# Substitutions in a minibinder against a bacterial multi-ubiquitin domain-containing protein

The binder covered a surface of a bacterial multi-ubiquitin domain-containing protein formed by several strands, their adjoining loops and a short stretch of helix. Hydrophobic side chains lay among polar ones, with a cluster of basic residues to one side.

Target sequence: MSPEDKPSKPEKPDNPSRYEIIVNGQVQEVPSATVTFEQIVALAFPEHSSNTDLTFVITYRKAHSPKEGSLAEGGSVEVKHRGTIINVTFTRRS

Starting binder, 65 residues forming two helices joined by a loop: MTPEEERIYQELKRRLERAMDIYTYLAGGDDDKNLDSPEAKKALRDYAKASQALYDFLEELLKKS

Predicted complex (target, then binder):
């Protein structure tokens, strides 16, 4: 009987029930690793999210894959359980 | 935007970028090993303040148009 056959405890789930991200320096909680452009705008600027005179610019760091980049309208970012940083700004649509 | 408004905008952007970089470093980079440290928590507050300052400035510019 090999002692190397110790029972393995179930590994912690790779898929946590909620995700903690930072949007414009504010800690936010989301229910999925996939976070959409529209969700991010609503988190950052709920009062402007429907304003068609504005263009929103989203960049991110410390995401899952890719680790960093820009997010286009209609797209989404895969965030880590904790630590992903999202920056959102706006300009007047030209 | 006036030249003075443009100068203010660029300074606020610079301050925000620096605050984001400081937070990223103090939180432990890609490993996120220091997210709960006092240094990272302070840096996060500073990042939030820099973001709010730029956002408030942009809101004021919107009111003028």
């Amino acid at each position: 009987m090999s002692p190397e056959d110790k029972p393995s405890k179930p590994e912690k789930p790779d898929n946590p029930s909620r995700y903690e991200i930072i949007v414009n320096g504010q800690v936010q909680e989301v229910p999925s690793a996939t976070v959409t452009f529209e969700q991010i705008v609503a988190l950052a600027f709920p009062e402007h999210s429907s304003n068609t005179d504005l263009t929103f610019v989203i960049t991110y760091r410390k995401a899952h894959s890719p680790k960093e980049g820009s997010l286009a309208e209609g797209g989404s970012v895969e965030v880590k359980h904790r630590g992903t940083i999202i920056n959102v700004t706006f300009t007047r649509r030209s | 935007m006036t030249p003075e408004e443009e100068r203010i905008y660029q300074e606020l952007k610079r301050r925000l970028e620096r605050a984001m970089d400081i937070y990223t470093y103090l939180a432990g980079g890609d490993d996120d090993k220091n997210l709960d440290s006092p240094e990272a928590k302070k840096a996060l507050r500073d990042y939030a303040k820099a973001s709010q300052a730029l956002y408030d400035f942009l809101e004021e510019l919107l009111k003028k148009s």

Every structure and binding outcome described here was predicted by computation, not measured. Each variant was compared with the parent sequence, meaning the best design up to that point. All substitutions were in the binder, and residues of the target are identified as such.

## Gly29 to Arg, Tyr47 to Gln, Ser51 to Leu and Ser65 to Gln

The backbone of loop residue Gly29 hydrogen-bonded to target Lys62. In the second helix, Tyr47 covered target Ile22, Asn24, Gly25 and Ile85, and Ser51 touched target Asn24. Terminal Ser65 hydrogen-bonded to target Arg92.

The combination was predicted to be strongly deleterious. Arg29 and Leu51 preserved the old contacts, but Gln65 only grazed target Arg92. Gln47 hydrogen-bonded to target Asn87 while retaining only Ile85 of its former partners. Losing the broad aromatic surface may have contributed.

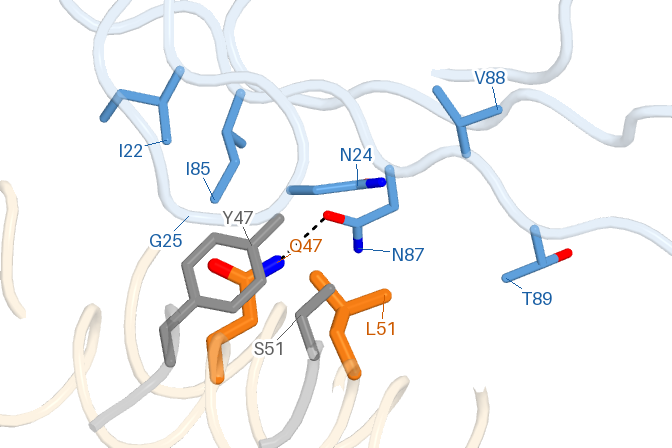
Tyr47 to Gln and Ser51 to Leu near target Ile22, Asn24, Gly25, Ile85 and Asn87, with old side chains gray, new ones orange and target residues blue. In every panel, a dashed line is a polar contact in that particular model; the discussion ignores those that don't recur across predictions.

## Ala48 to Lys and Leu62 to Glu

Ala48 rested against target Gly25, while Leu62, near the end of the second helix, contacted target Leu54, Phe90 and Arg92.

This pair was predicted to be deleterious. Lys48 added a hydrogen bond to target Gln26, and Glu62 formed a salt bridge with target Arg92 but left Leu54 and Phe90. The polar gains probably failed to repay the lost hydrophobic contact.

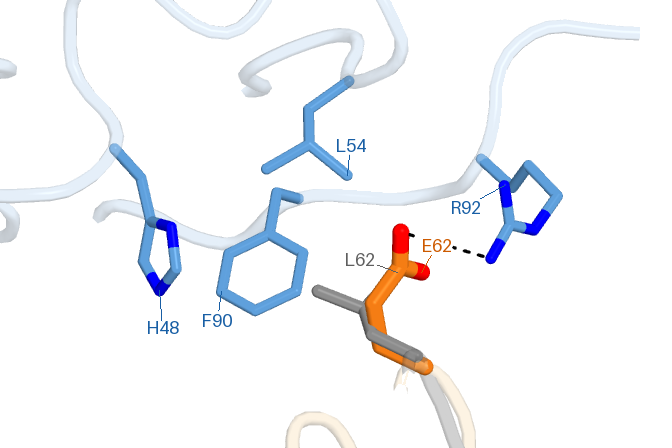
Leu62 to Glu beside target Leu54, Phe90 and Arg92.

## Leu62 to Phe

Leu62, lying against target Leu54, Phe90 and Arg92, was replaced alone.

The change was predicted to be neutral and was not retained. Phe62 kept those partners, reached target Thr91 and made a backbone hydrogen bond with Arg92. The site apparently accepted a larger hydrophobic group without rewarding it.

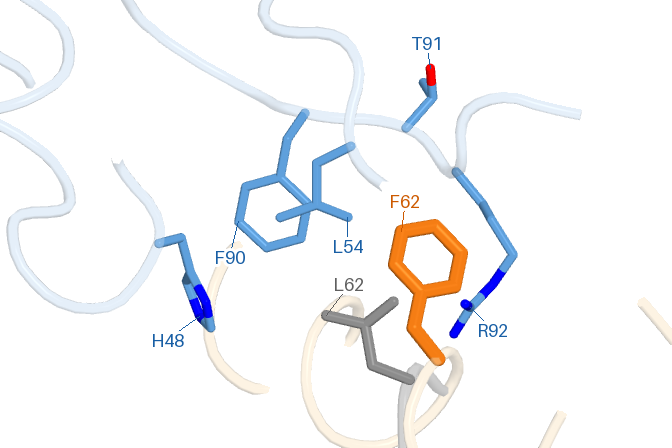
Leu62 to Phe beside target Leu54, Phe90, Thr91 and Arg92.

## Tyr23 to Ile, Leu44 to Asn, Tyr47 to Asn and Ser65 to Trp

Tyr23 in the first helix touched target Ile85. Leu44 and Tyr47 in the second shared target Ile22 and Gly25, with Tyr47 extending to Asn24 and Ile85. Ser65 hydrogen-bonded to target Arg92.

Together, the substitutions were predicted to be deleterious. Ile23 still met target Ile85, and Trp65 leaned on target Arg92. Asn44 kept only target Ile22, while Asn47 kept Gly25 and hydrogen-bonded to Asn87. Small amides plausibly covered this largely nonpolar patch less well.

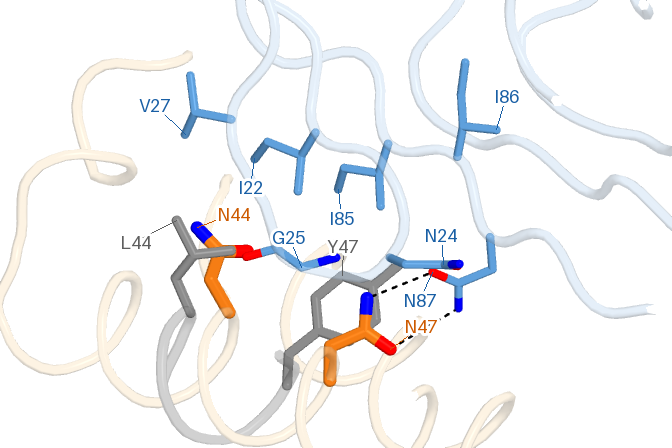
Tyr47 to Asn and Leu44 to Asn near target Ile22, Gly25, Ile85 and Asn87.

## Glu59 to Ala

Glu59 in the second helix touched and hydrogen-bonded to target His48, but lay near the like charge of target Glu47.

Its replacement was predicted to be neutral, so Glu59 stayed. Ala59 merely brushed target Phe90. Relief from repulsion may have offset the lost hydrogen bond.

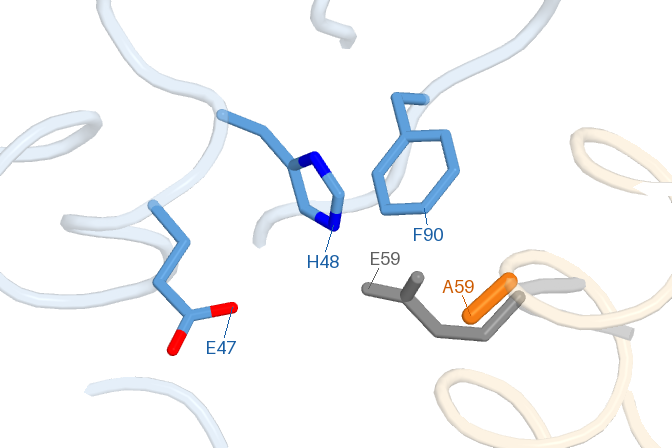
Glu59 to Ala near target Glu47, His48 and Phe90.

## Ser51 to Leu, Tyr55 to Arg, Leu62 to Val and Ser65 to Thr

Along the second helix, Ser51 touched target Asn24, Tyr55 contacted target Phe45 and Phe90 and hydrogen-bonded to Glu47, and Leu62 met target Leu54, Phe90 and Arg92. Ser65 hydrogen-bonded to that same arginine.

A strongly deleterious effect was predicted. Leu51 found no new partner, Arg55 kept only target Phe45, and Thr65 made no lasting contact. Val62 touched target Phe90 and formed a backbone hydrogen bond with Arg92, but lost Leu54. Thinner coverage across this region was a likely cause.

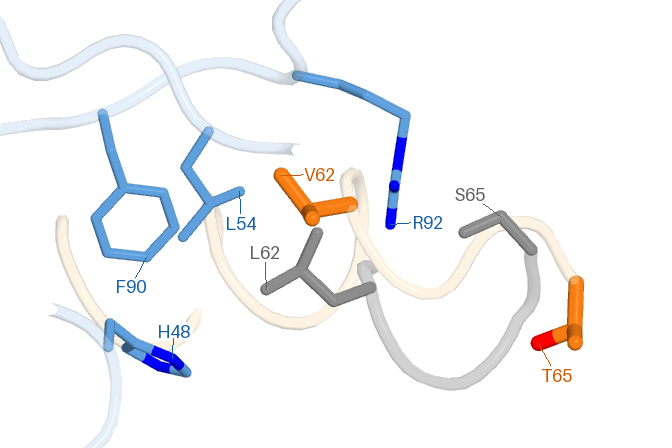
Leu62 to Val and Ser65 to Thr near target Leu54, Phe90 and Arg92.

## Ser51 to Phe

Ser51, midway along the second helix, touched only target Asn24.

This substitution was predicted to be beneficial, and the variant became the parent sequence. Phe51 kept target Asn24 and reached Phe45, which leucine had not done. The ring probably filled space that serine left open.

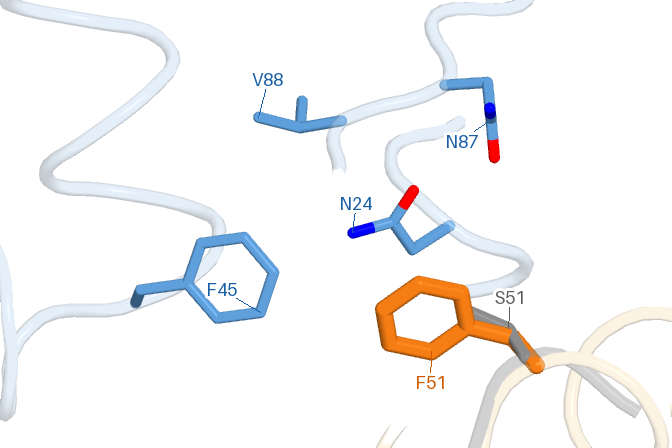
Ser51 to Phe near target Asn24, Phe45, Asn87 and Val88.

## Tyr47 to Phe

Tyr47 lay across target Ile22, Asn24, Gly25 and Ile85.

Removing its hydroxyl was predicted to be neutral, leaving the parent sequence unchanged. Phe47 kept the same partners, suggesting that the ring supplied the useful contact.

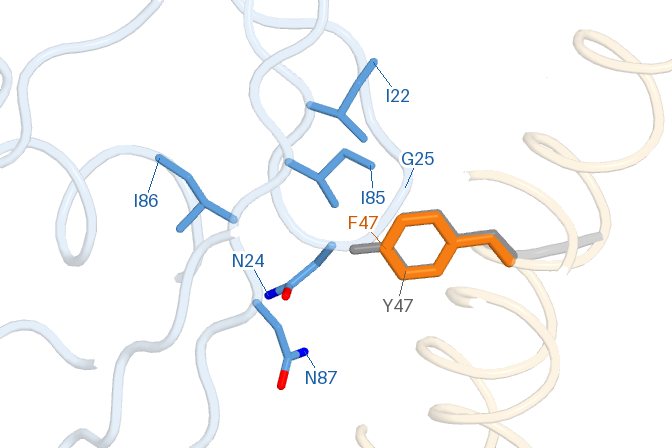
Tyr47 to Phe against target Ile22, Asn24, Gly25 and Ile85.

## Tyr9 to Thr, Gln10 to Arg, Phe51 to Ser and Tyr55 to Lys

Tyr9 and Gln10 in the first helix had no persistent target partners. Phe51 touched target Asn24 and Phe45, while Tyr55 contacted target Phe45 and Phe90 and hydrogen-bonded to Glu47.

The set was predicted to be neutral and was not adopted. Thr9 and Arg10 remained off the interface, and Ser51 kept only target Asn24. Lys55 touched target Phe45 and formed a salt bridge with Glu47, which may have compensated for the missing rings.

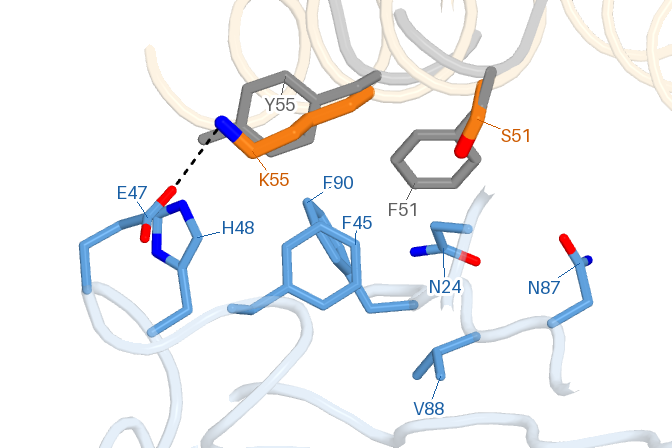
Tyr55 to Lys and Phe51 to Ser near target Asn24, Phe45, Glu47 and Phe90.

## Glu6 to Arg and Met20 to Glu

Both positions lay in the first helix. Glu6 was away from the interface, whereas Met20 rested against target Arg61 and Asn87.

The pair was predicted to be beneficial and was carried forward. Glu20 formed a salt bridge with target Arg61, hydrogen-bonded to Asn87 and touched Ile85. Binder Tyr47 also gained a hydrogen bond to target Asn87, although it left Ile22, and binder Thr24 lost its bond to target Arg61. A carboxylate suited the arginine and amide nearby, making Glu20 the likelier contributor, but an indirect effect of Arg6, which made no stable contact, could not be excluded.

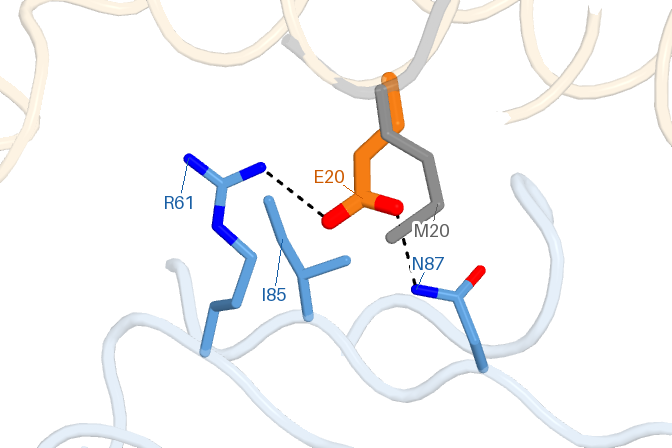
Met20 to Glu beside target Arg61, Ile85 and Asn87.

## Tyr55 to Ser

Tyr55 spanned target Phe45 and Phe90 and hydrogen-bonded to Glu47.

Shortening it was predicted to be deleterious. Ser55 hardly reached target Phe45, and binder Phe51 shifted from that residue toward target Asn87 and Val88. In this sequence, the shift apparently did not make up for the tyrosine's contacts.

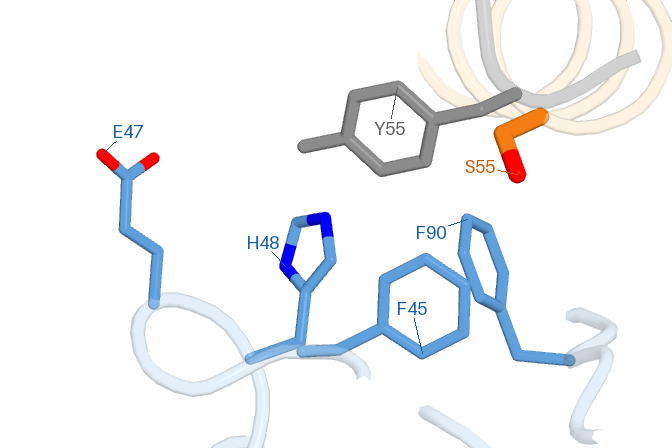
Tyr55 to Ser near target Phe45, Glu47 and Phe90.

## Tyr47 to Phe and Phe51 to Ser

Tyr47 now touched target Asn24, Gly25 and Ile85 and hydrogen-bonded to Asn87. Phe51 contacted target Asn24 and Phe45.

This variant was predicted to be deleterious. Phe47 kept only target Gly25 and Ile85. Ser51 hydrogen-bonded to the backbone of target Asn24 but lost Phe45, and binder Tyr55 moved off target Phe90 toward Asn24, Val88 and Thr89. Given the earlier single substitutions, losing the ring at 51 seemed the likelier cost.

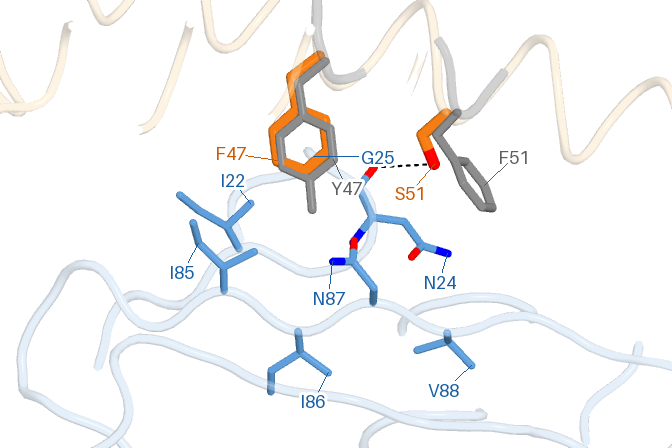
Tyr47 to Phe and Phe51 to Ser near target Asn24, Gly25, Ile85 and Asn87.

## Leu35 to Ile, Tyr47 to Phe, Lys49 to Ala and Tyr55 to Ser

Loop residue Leu35 touched target Arg82 and Gly83, while Lys49 in the second helix had no regular partner. Tyr47 covered target Asn24, Gly25 and Ile85 and bonded to Asn87. Tyr55 met target Phe45, Glu47 and Phe90.

The combination was predicted to be beneficial and became the parent sequence. Ile35 kept target Arg82, Phe47 kept Gly25 and Ile85, Ser55 touched Phe45, and Ala49 stayed off the interface. Binder Phe51 left target Phe45 to settle against Asn87, Val88 and Thr89.

Closer seating of that ring on the strand may have helped, as may alanine's preference for helices. The contacts did not fully explain the gain, however, since Ser55 alone had produced a similar shift with a deleterious prediction.

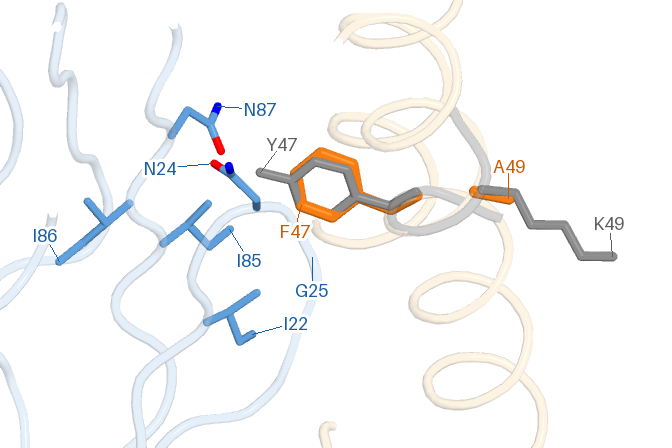
Tyr47 to Phe and Lys49 to Ala, with target Ile22, Gly25, Ile85 and Asn87.

## Asp32 to Ile and Phe47 to Leu

Asp32 in the loop formed a salt bridge with target Lys62, and Phe47 lay against target Gly25 and Ile85.

The prediction for this pair was strongly deleterious. Ile32 traded the salt bridge for contact with target Arg82, and Leu47 lost target Ile85. Binder Asp30 lost its backbone hydrogen bond to target Lys80, while Phe51 withdrew from target Val88 and Thr89. Both the charged loop and the aromatic contacts appeared to suffer.

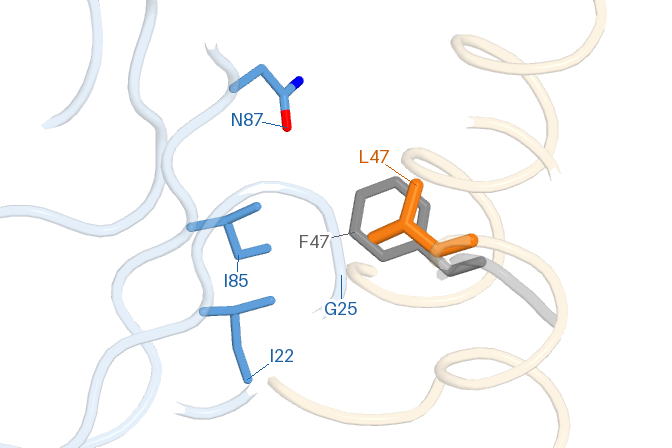
Phe47 to Leu near target Ile22, Gly25, Ile85 and Asn87.

## Phe47 to Trp and Ser55 to Ala

Phe47 contacted target Gly25 and Ile85, and Ser55 touched target Phe45.

These substitutions were predicted to be strongly deleterious. Trp47 added target Ile22, but Ala55 had no lasting partner, and binder Phe51 swung from target Asn87, Val88 and Thr89 back to Phe45. Either the bulkier ring or the lost serine could have unseated it.

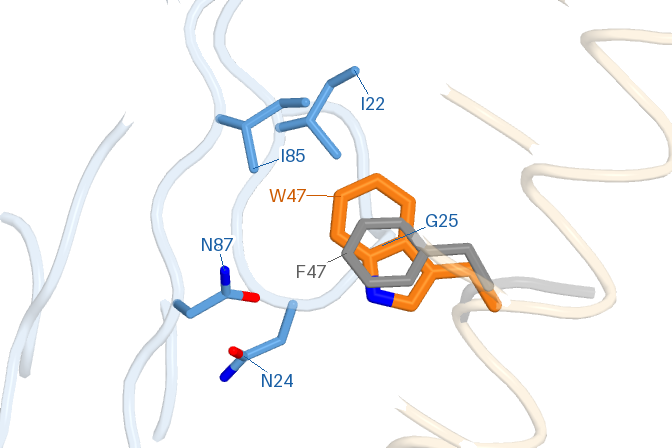
Phe47 to Trp near target Ile22, Gly25 and Ile85.

## Phe51 to Tyr

Phe51 sat against target Asn24, Asn87, Val88 and Thr89.

Adding a hydroxyl was predicted to be strongly deleterious. Tyr51 hydrogen-bonded to target Asn24 and the backbone of Val88 and still touched Asn87, but lost Thr89. Binder Ser55, Leu58 and Glu59 lost contact with target Phe45, Thr89 and Phe90, respectively. Accommodating the hydroxyl probably displaced this stretch of helix, at a cost the new bonds could not cover.

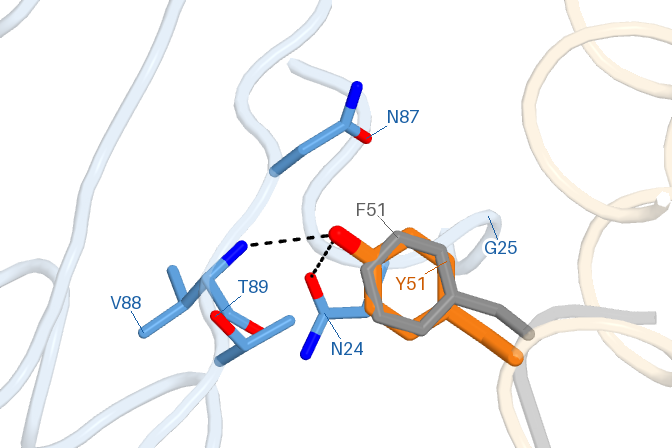
Phe51 to Tyr beside target Asn24, Asn87, Val88 and Thr89.

## Phe47 to Leu and Ala48 to Gly

Both Phe47 and Ala48 touched target Gly25, and Phe47 also reached target Ile85.

The variant was predicted to be strongly deleterious. Leu47 again lost target Ile85, Gly48 only skimmed target Asn24, Gly25 and Gln26, and binder Phe51 left target Val88 and Thr89. Both leucine variants shared the losses at 47 and 51, suggesting that one ring helped position the other. Glycine may also have destabilized the helix.

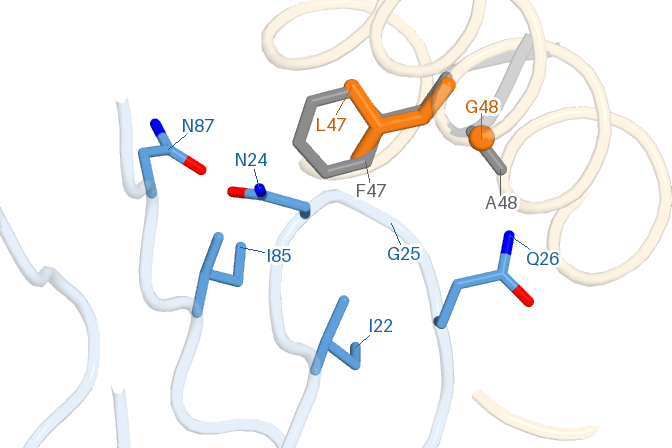
Phe47 to Leu and Ala48 to Gly near target Asn24, Gly25, Gln26 and Ile85.

## The resulting design and what the target favored

The best design carried Arg6, Glu20, Ile35, Phe47, Ala49, Phe51 and Ser55. It was predicted to be a large improvement over the starting binder, with a confidently modelled interface.

Final sequence: MTPEERRIYQELKRRLERAEDIYTYLAGGDDDKNIDSPEAKKALRDFAAAFQALSDFLEELLKKS

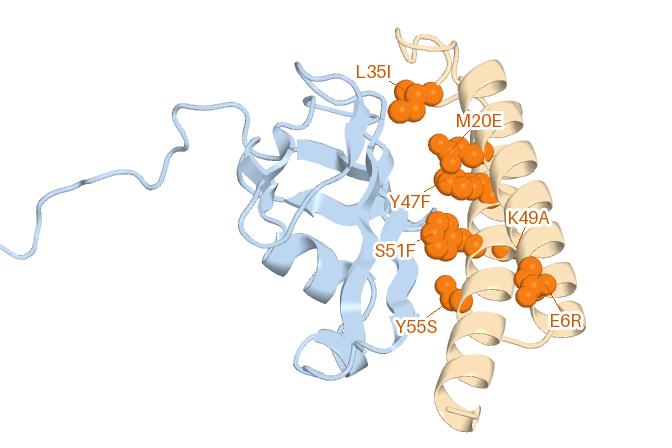
The final complex, with the target pale blue, the binder pale orange and side chains that differ from the start shown as orange spheres.

The predictions favored acidic groups opposite the target's basic cluster. Binder Glu20 and Asp21 paired with target Arg61, binder Asp32 with target Lys62, and binder Asp36 with target Arg82, although none was tested alone.

Elsewhere they favored closely fitted hydrophobic side chains. Binder Tyr23, Leu44, Phe47 and Ala48 covered the patch formed by target Ile22, Gly25 and Ile85. Position 47 accepted phenylalanine or tyrosine, while position 51 did best with phenylalanine, ultimately against target Asn24, Asn87, Val88 and Thr89. Binder Leu58 and Leu62 covered target Phe90, with phenylalanine also tolerated at 62. Serine at 55 was favored only in combination with other substitutions.

The clearest substitution to avoid was tyrosine at 51. Variants with amides, leucine or tryptophan at 47, glutamate or valine at 62, or isoleucine at 32 were also disfavored, though each carried other changes. Across these predictions, new hydrogen bonds and salt bridges seldom paid for disturbing a hydrophobic contact that already fitted.